User: The target is a DUF3887 domain-containing protein from Bacteroidaceae, and the binder is a nanobody. Residues are numbered sequentially along each chain as shown, not by an antibody scheme.
Target sequence: MKQMMLLICCLLPIFSSCSSDESSTANFTVRYQEHSPWTIDPAIVETILEYQDQQQLINNSIPITIDHAELTDEDLRDMAMQAAGQAFQNMEKYDYNQVIRDAGLSVSEPVTLTISYQVGLIGNWGDDFISYVSFPLKINLQ
Starting nanobody sequence: QVQLQESGGGLVQAGGSLRLSCAASGSSIESKLVGWYRQAPGKQREFVAISVREFEYYAGSVKGRFTISRDNAKNTVYLQMNSLEPEDTAVYYCNVYLDNENYWGQGTQVTVSA

A model of the two together, with the target as the first chain:
């Protein structure tokens, strides 16, 4: 009975939770890096970032698992790219024009705000951040 | 919920080309994070390529040879594989990240003979 169930699990790896026994998870953090244009009202950028923090889009953990027992720097870069893709998809769900309007802010003329984020790992003591990739989010403010 | 069906695998000689397709149903994949992964016999599943919006990321071993693309009208993801090598032999899986969940296809076999 035990051996037959184990064989069925090993024969159907696609449909079961029987992934490789040797897998690793890294928990990536997304954080603000920079923005453009530099002339935009800093309160607008701060309001957007504070909202993203409240929605756990930045400064929060994104777990990425791969079927490798040991992680190389190349593995970590590939995993960080996957975390960046997930973060980007989750960030674009929100209406940032509404976010700044709710805070009483506006722009005097239409502008494309580009915010760049870095994706990386925080060291065991929380004092080091190792960035692997960056990605931009473009927000058309009106 | 999303259902994914890969196709286009097969046997090809080294130096040849294949195009894999992944037809999605149940939800639109437009603007969604999509990807390809592969697993060779006796090896761990590895990342091949991902795409979201205008961004494309490739594993170093396939960069310059493989191209991920999509056709939103057909709700389909593609992997164009050129200059195939025996080391590319694997089951190829398509993946969609949607609603904080990963969805996987059943896989399509690619075999590259020397």
Every structure and every binding effect discussed here is computed; none has been measured. The first candidate makes two replacements in the starting nanobody, K32N in CDR1 and Y97L in CDR3. Is binding to the target predicted to be enhanced?

Expert: No, it is predicted to be diminished. In the starting design, Y97 lies against the target's Q86 and hydrogen-bonds to it, while its backbone hydrogen-bonds to Q89. K32 only grazes Q89. Neither N32 nor L97 is placed confidently in the model. Losing the aromatic ring at 97 may matter, but the pair can't be separated here. The starting design remains the current lead.

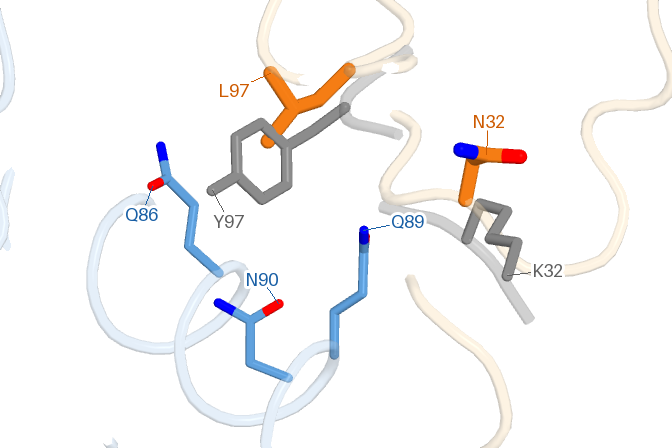
Close-up of K32N and Y97L, with the old side chains gray, the new ones orange, and the target's Q86, Q89 and N90 blue. Only one of the repeated predictions is pictured each time, with dashes for its possible hydrogen bonds; the text follows the consensus of the predictions, so the two can differ.

User: Next is V52F, in CDR2 of the starting design. Does it strengthen the binder's predicted hold on the target?

Expert: Yes, the predicted hold becomes much stronger. V52 touches only the target's F88, whereas F52 reaches M81, G85 and F88. Nearby, the binder's Y57 gains contact and a hydrogen bond with D78, and Y97 now packs against Q89, although F55 loses F88. A larger, aromatic side chain probably fills this hydrophobic patch better than valine does. V52F is carried forward as the current lead.

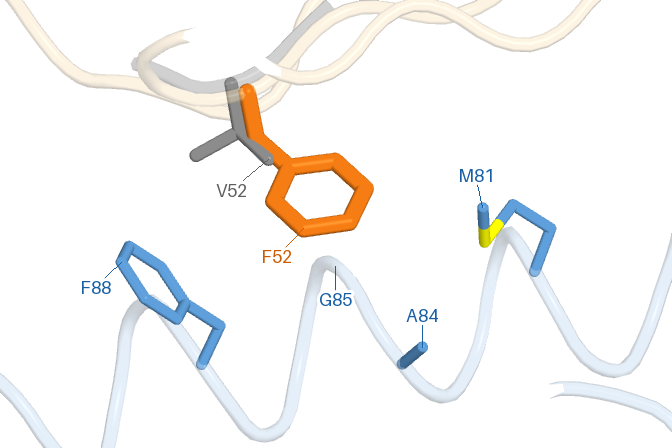
Close-up of V52F with the target's M81, A84, G85 and F88.

User: On that lead, a candidate combines F52A in CDR2 with N100R in CDR3. In which direction does the model shift affinity?

Expert: Downward; affinity is predicted to drop. A52 keeps F88 but gives up M81 and G85. R100 sits close to the target's K93, and two positive charges should repel. The whole pose also shifts: the binder's R45 loses its salt bridge with D67 and Y57 its hydrogen bond to D78, while F47 gains M81 and F55 gains G85. Alanine's small size is a likely contributor, but the blame can't be divided between the two replacements. The lead is unchanged.

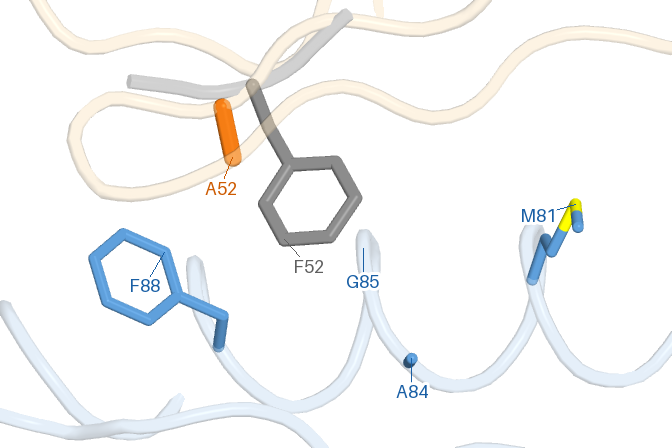
Close-up of F52A with the target's M81, A84, G85 and F88.

User: Now Y97L alone, in CDR3 of the current lead. How would predicted binding shift?

Expert: It would weaken greatly, according to the model. Y97 packs on the target's Q86 and Q89 and makes a backbone hydrogen bond to Q89. L97 has no confidently modelled place. With no other replacement involved, the loss belongs to this one. Leucine is greasy enough but lacks an aromatic ring, which may be what this spot needs. The current lead keeps Y97.

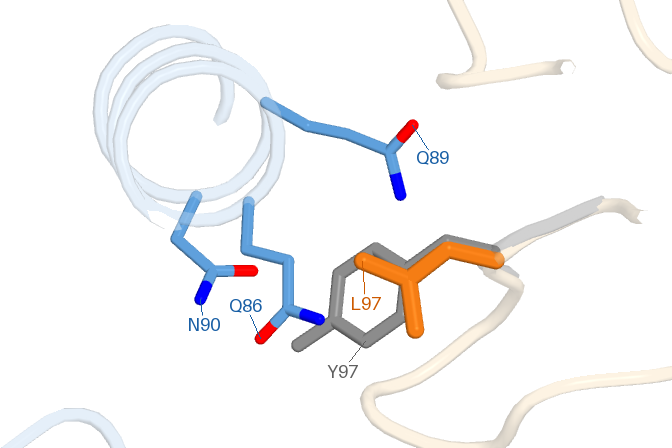
Close-up of Y97L, laid onto the earlier design's pose, with the target's Q86, Q89 and N90.

User: Consider F55M, in CDR2. Is binding to the target predicted to be enhanced?

Expert: No, it is predicted to be far weaker. F55 rests on the target's P136; M55 touches both P136 and F88, so the local contacts look no poorer. The visible cost is nearby, where the binder's Y57 loses its packing and hydrogen bond with D78. That may account for part of the drop, but the contacts at position 55 don't explain it. F55 stays in the lead.

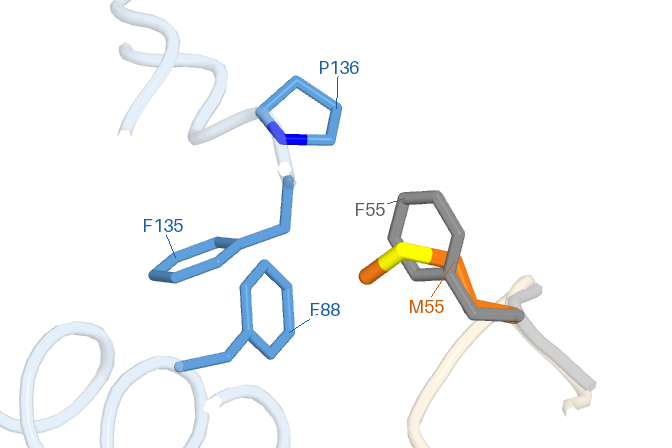
Close-up of F55M with the target's F88, F135 and P136.

User: The next candidate pairs K32V in CDR1 with Y57F in CDR2. Does it strengthen the predicted grip on the target?

Expert: No, the predicted grip becomes much weaker. In the lead, K32 packs on the target's Q89, while Y57 packs on R77, D78 and M81 and hydrogen-bonds to D78. Neither V32 nor F57 is confidently placed. Phenylalanine keeps the ring but has no hydroxyl, so its side chain can't replace the bond to D78. That is a plausible cause, though K32V may contribute. Neither replacement is kept.

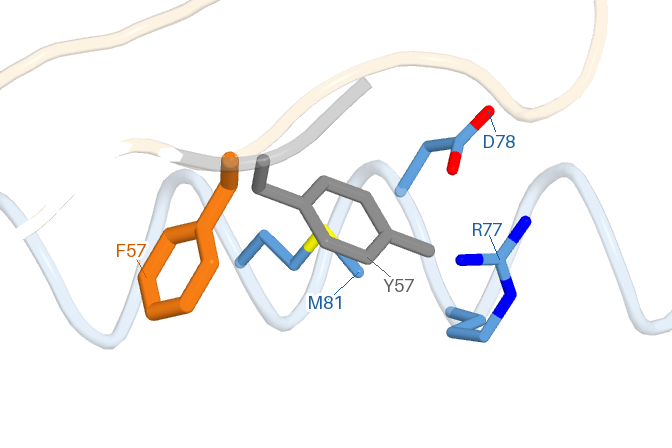
Close-up of Y57F with the target's R77, D78 and M81.

User: Try F52I in CDR2 together with N102Y in CDR3. Which way is affinity predicted to move?

Expert: Downward, and by a large amount. Y102 gains a hydrogen bond to the target's Q86, where N102 made only slight contact. I52, however, touches F88 and Q89 and no longer M81 or G85. The binder's Y57 also loses D78, and Y97 loses its packing on Q89. Isoleucine is smaller than phenylalanine and has no ring, so it probably fills the patch less well. The effect of N102Y by itself remains unknown. The lead stands.

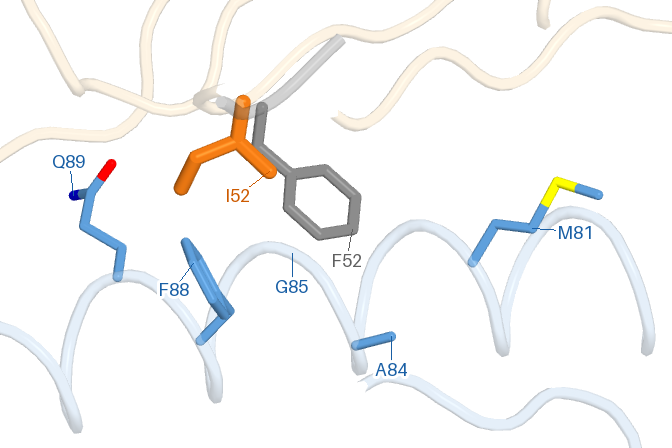
Close-up of F52I with the target's M81, A84, G85, F88 and Q89.

User: What about Y57M, a single replacement in CDR2? How would predicted binding shift?

Expert: It would probably weaken sharply. Y57 packs on the target's R77, D78 and M81 and hydrogen-bonds to D78, and M57 has no confident position to take over those roles. Methionine can offer greasy contact, but it has neither a hydroxyl nor a ring, which likely leaves D78 without its partner. Y57 is retained.

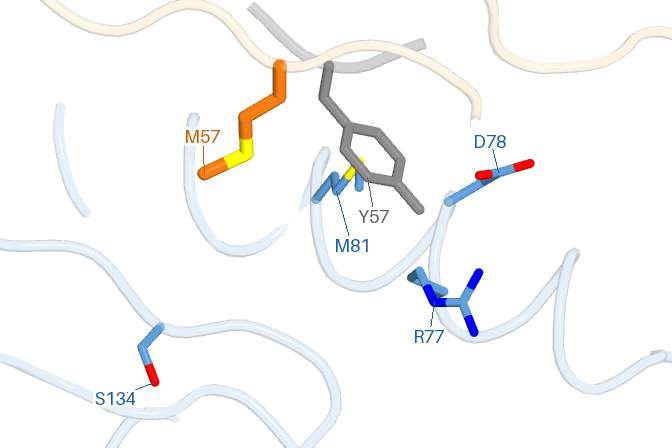
Close-up of Y57M with the target's R77, D78, M81 and S134.

User: Return to CDR3 with Y97F. Is binding to the target predicted to be enhanced?

Expert: No, it is essentially unaltered in the prediction. F97 still packs on the target's Q86 and keeps the backbone hydrogen bond to Q89, though it loses the packing on Q89. Phenylalanine differs from tyrosine only by the missing hydroxyl, so the ring seems to matter more here than that group does. With no predicted gain, the lead keeps Y97.

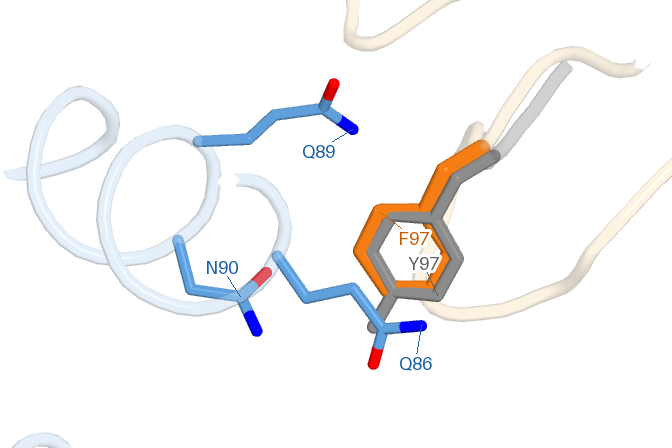
Close-up of Y97F with the target's Q86, Q89 and N90.

User: Next, R53G in CDR2 and Y97N in CDR3 together. Does this pair strengthen the predicted hold?

Expert: No, the model has it much weaker. R53 packs on the target's F88 and E92 and forms a salt bridge with E92; G53 has only a faint touch on F88. N97 retains the backbone hydrogen bond to Q89 but loses the side-chain packing on Q86 and Q89, and the pose shifts. Asparagine's lack of a ring is a likely factor, but the two replacements can't be told apart. Both are dropped.

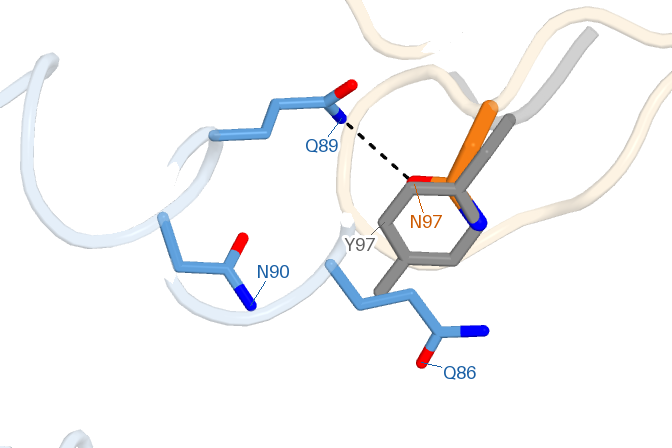
Close-up of Y97N with the target's Q86, Q89 and N90.

User: Here is F52L, alone in CDR2. In which direction is affinity predicted to go?

Expert: Downward; a drop is predicted. L52 still packs on the target's G85 and F88 but loses M81, and the binder's Y97 loses its packing on Q89. Leucine is hydrophobic, so greasiness alone doesn't seem to be enough; the larger aromatic ring probably covers more of the patch. F52 stays.

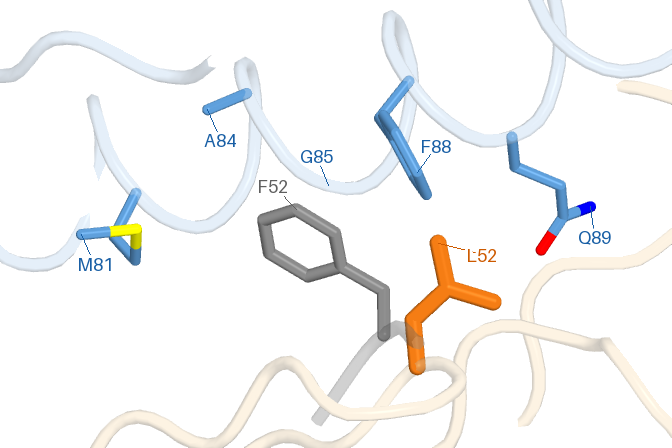
Close-up of F52L with the target's M81, A84, G85, F88 and Q89.

User: Now F55T, also in CDR2. How would predicted binding shift?

Expert: It would probably not shift. That is surprising from the contacts: T55 gives up the target's P136 for a slight touch on M81. Elsewhere, L33 loses its backbone hydrogen bond to Q89, R53 its packing on E92, and Y97 its packing on Q89. Nothing in the model shows what compensates. The lead still carries F55.

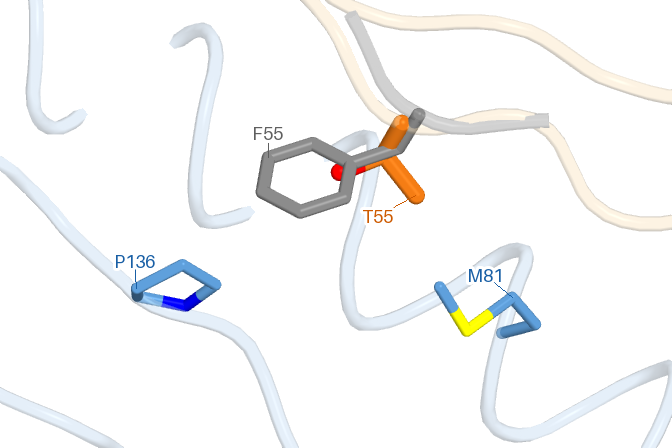
Close-up of F55T with the target's M81 and P136.

User: Take Y57N in CDR2. Is binding to the target predicted to be enhanced?

Expert: No, it is predicted to be greatly diminished. Y57's packing on the target's R77, D78 and M81 and its hydrogen bond to D78 have no confident replacement from N57. Asparagine is polar and can hydrogen-bond, but it is smaller and has no ring, so polarity alone probably can't do tyrosine's job. The lead is unchanged.

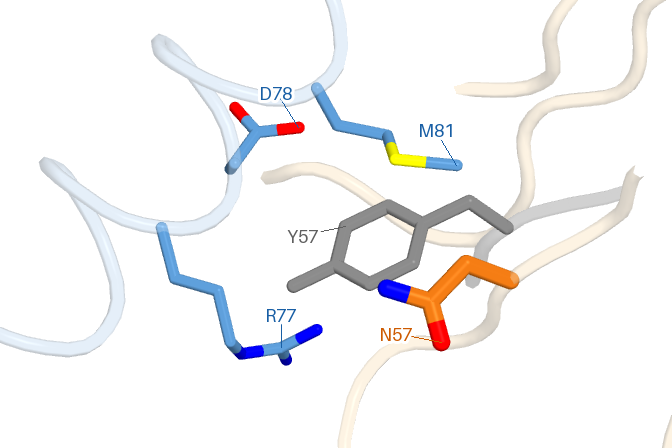
Close-up of Y57N with the target's R77, D78 and M81.

User: The next pair is K32L in CDR1 with R53S in CDR2. Does it strengthen the predicted hold on the target?

Expert: Yes, the hold is predicted to be stronger. L32 packs on the target's Q89, as K32 did. S53 still packs on F88 but gives up the contact and salt bridge with E92, and the binder's Y97 loses its packing on Q89. The listed contacts therefore don't explain the gain. Perhaps an uncharged side chain suits position 32, facing neutral Q89, but the two replacements were not separated. Both enter the current lead.

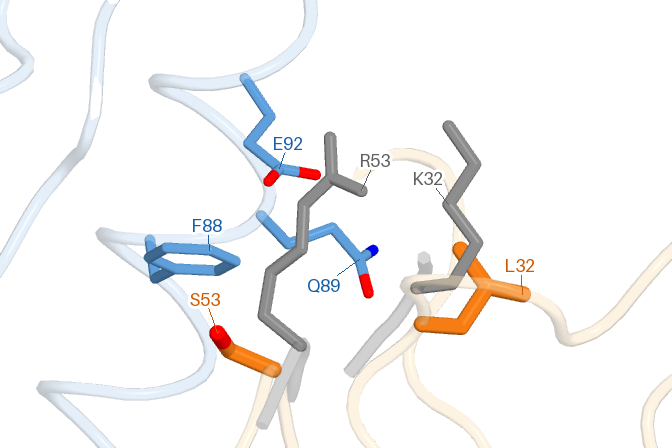
Close-up of K32L and R53S with the target's F88, Q89 and E92.

User: On this new lead, consider L32I in CDR1. Which way does predicted affinity move?

Expert: Downward; affinity is predicted to fall. I32 packs on the target's Q89 just as L32 does, and the binder's F52 even gains contact with F135. The contacts give no reason for the loss. The two side chains are equally greasy and differ in where they branch, so shape may be involved. L32 stays.

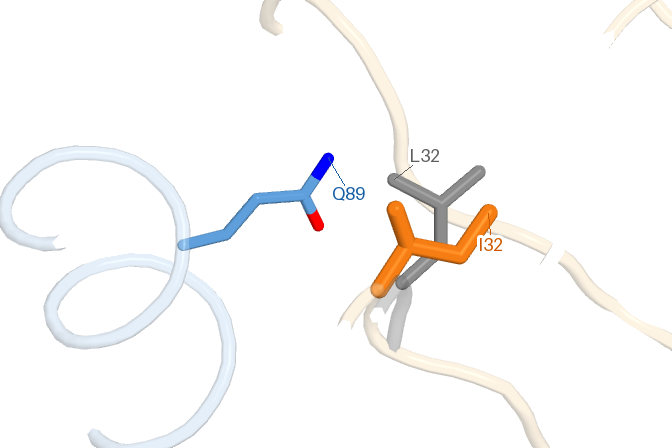
Close-up of L32I with the target's Q89.

User: Back to CDR2 with F55I. How would predicted binding shift?

Expert: It would probably strengthen. F55 packs on the target's P136, while I55 packs on F135 instead, and the binder's F52 also gains contact with F135. Two hydrophobic side chains now meet a hydrophobic target residue, which may explain the improvement. F55I joins the current lead.

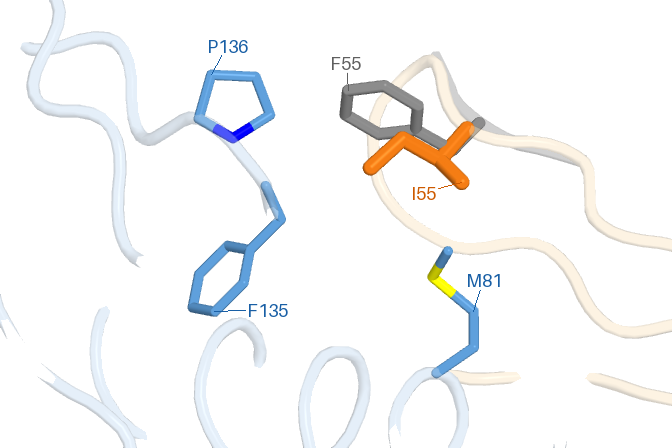
Close-up of F55I with the target's M81, F135 and P136.

User: A further candidate makes two CDR2 replacements, I50L and S53T. Is binding to the target predicted to be enhanced?

Expert: Yes, it is predicted to be enhanced. L50 packs on the target's M81 and Q82, as I50 did, and T53 packs on F88, as S53 did. The listed change is elsewhere: the binder's Y97 regains its packing on Q89. Threonine's extra methyl group may help beside F88, but the pair wasn't tested separately. Both replacements are carried into the current lead.

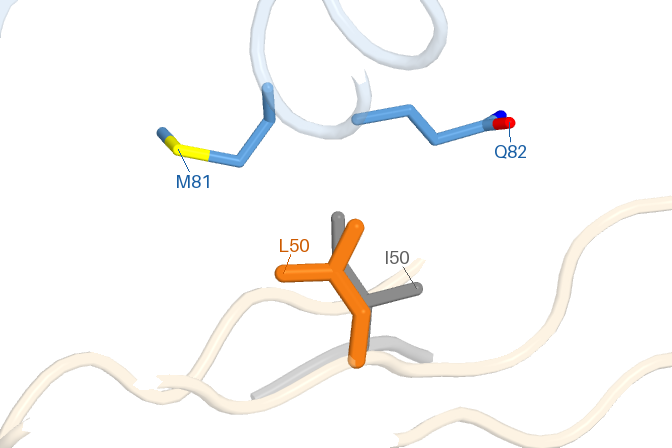
Close-up of I50L with the target's M81 and Q82.

User: Now L32S in CDR1 with F52I in CDR2. Does the combination strengthen the predicted grip?

Expert: No, the predicted grip weakens greatly. L32 packs on the target's Q89, and F52 covers M81, A84, G85, F88 and F135. Neither S32 nor I52 is confidently placed. The likely cost is hydrophobic contact, since serine is small and polar and isoleucine has no ring, but the shares can't be assigned. The lead is not replaced.

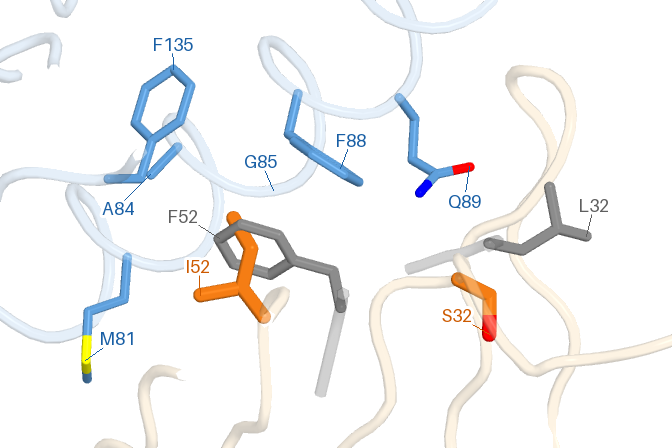
Close-up of L32S and F52I with the target's M81, A84, G85, F88, Q89 and F135.

User: Which design is best overall, and what does it carry?

Expert: The best is the lead that took on I50L and S53T. Relative to the start it carries K32L, I50L, V52F, R53T and F55I, and its binding is predicted to be far stronger.
Best nanobody sequence: QVQLQESGGGLVQAGGSLRLSCAASGSSIESLLVGWYRQAPGKQREFVALSFTEIEYYAGSVKGRFTISRDNAKNTVYLQMNSLEPEDTAVYYCNVYLDNENYWGQGTQVTVSA

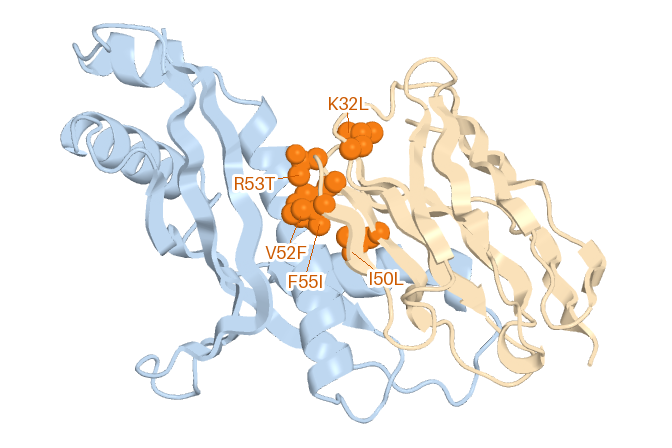
The whole final complex, target pale blue and binder pale orange, with the side chains that differ from the start as orange spheres.

User: So what does this target want from a binder?

Expert: The predictions favor a hydrophobic, partly aromatic CDR2 set against the target's M81, G85, F88 and F135. Position 52 wants phenylalanine: leucine was predicted worse on its own, and alanine and isoleucine did poorly in combinations. Position 57 wants tyrosine, with both its ring and its hydroxyl near D78; methionine and asparagine each cost a great deal, as did phenylalanine alongside K32V.

Position 97 wants an aromatic ring against Q86 and Q89. Tyrosine and phenylalanine are predicted to be about equal, while leucine is much worse. Position 55 is harder to read: isoleucine is favored, threonine was neutral in an earlier lead, and methionine is best avoided, for reasons the contacts don't settle.

Leucine at 32 is preferred to isoleucine, though its advantage over lysine was seen only alongside R53S. Likewise, small side chains at 53 and leucine at 50 came in with partners, so their individual value is uncertain. The salt bridge from R53 to E92 appears dispensable in that setting.

Some modelled polar contacts were never tested by replacement: Q44 with D67's backbone, Y37 with Q82, S31 with E92, and D99 with K93. Keeping them is the cautious choice. Near K93, adding positive charge looks unwise, though N100R was tried only together with F52A.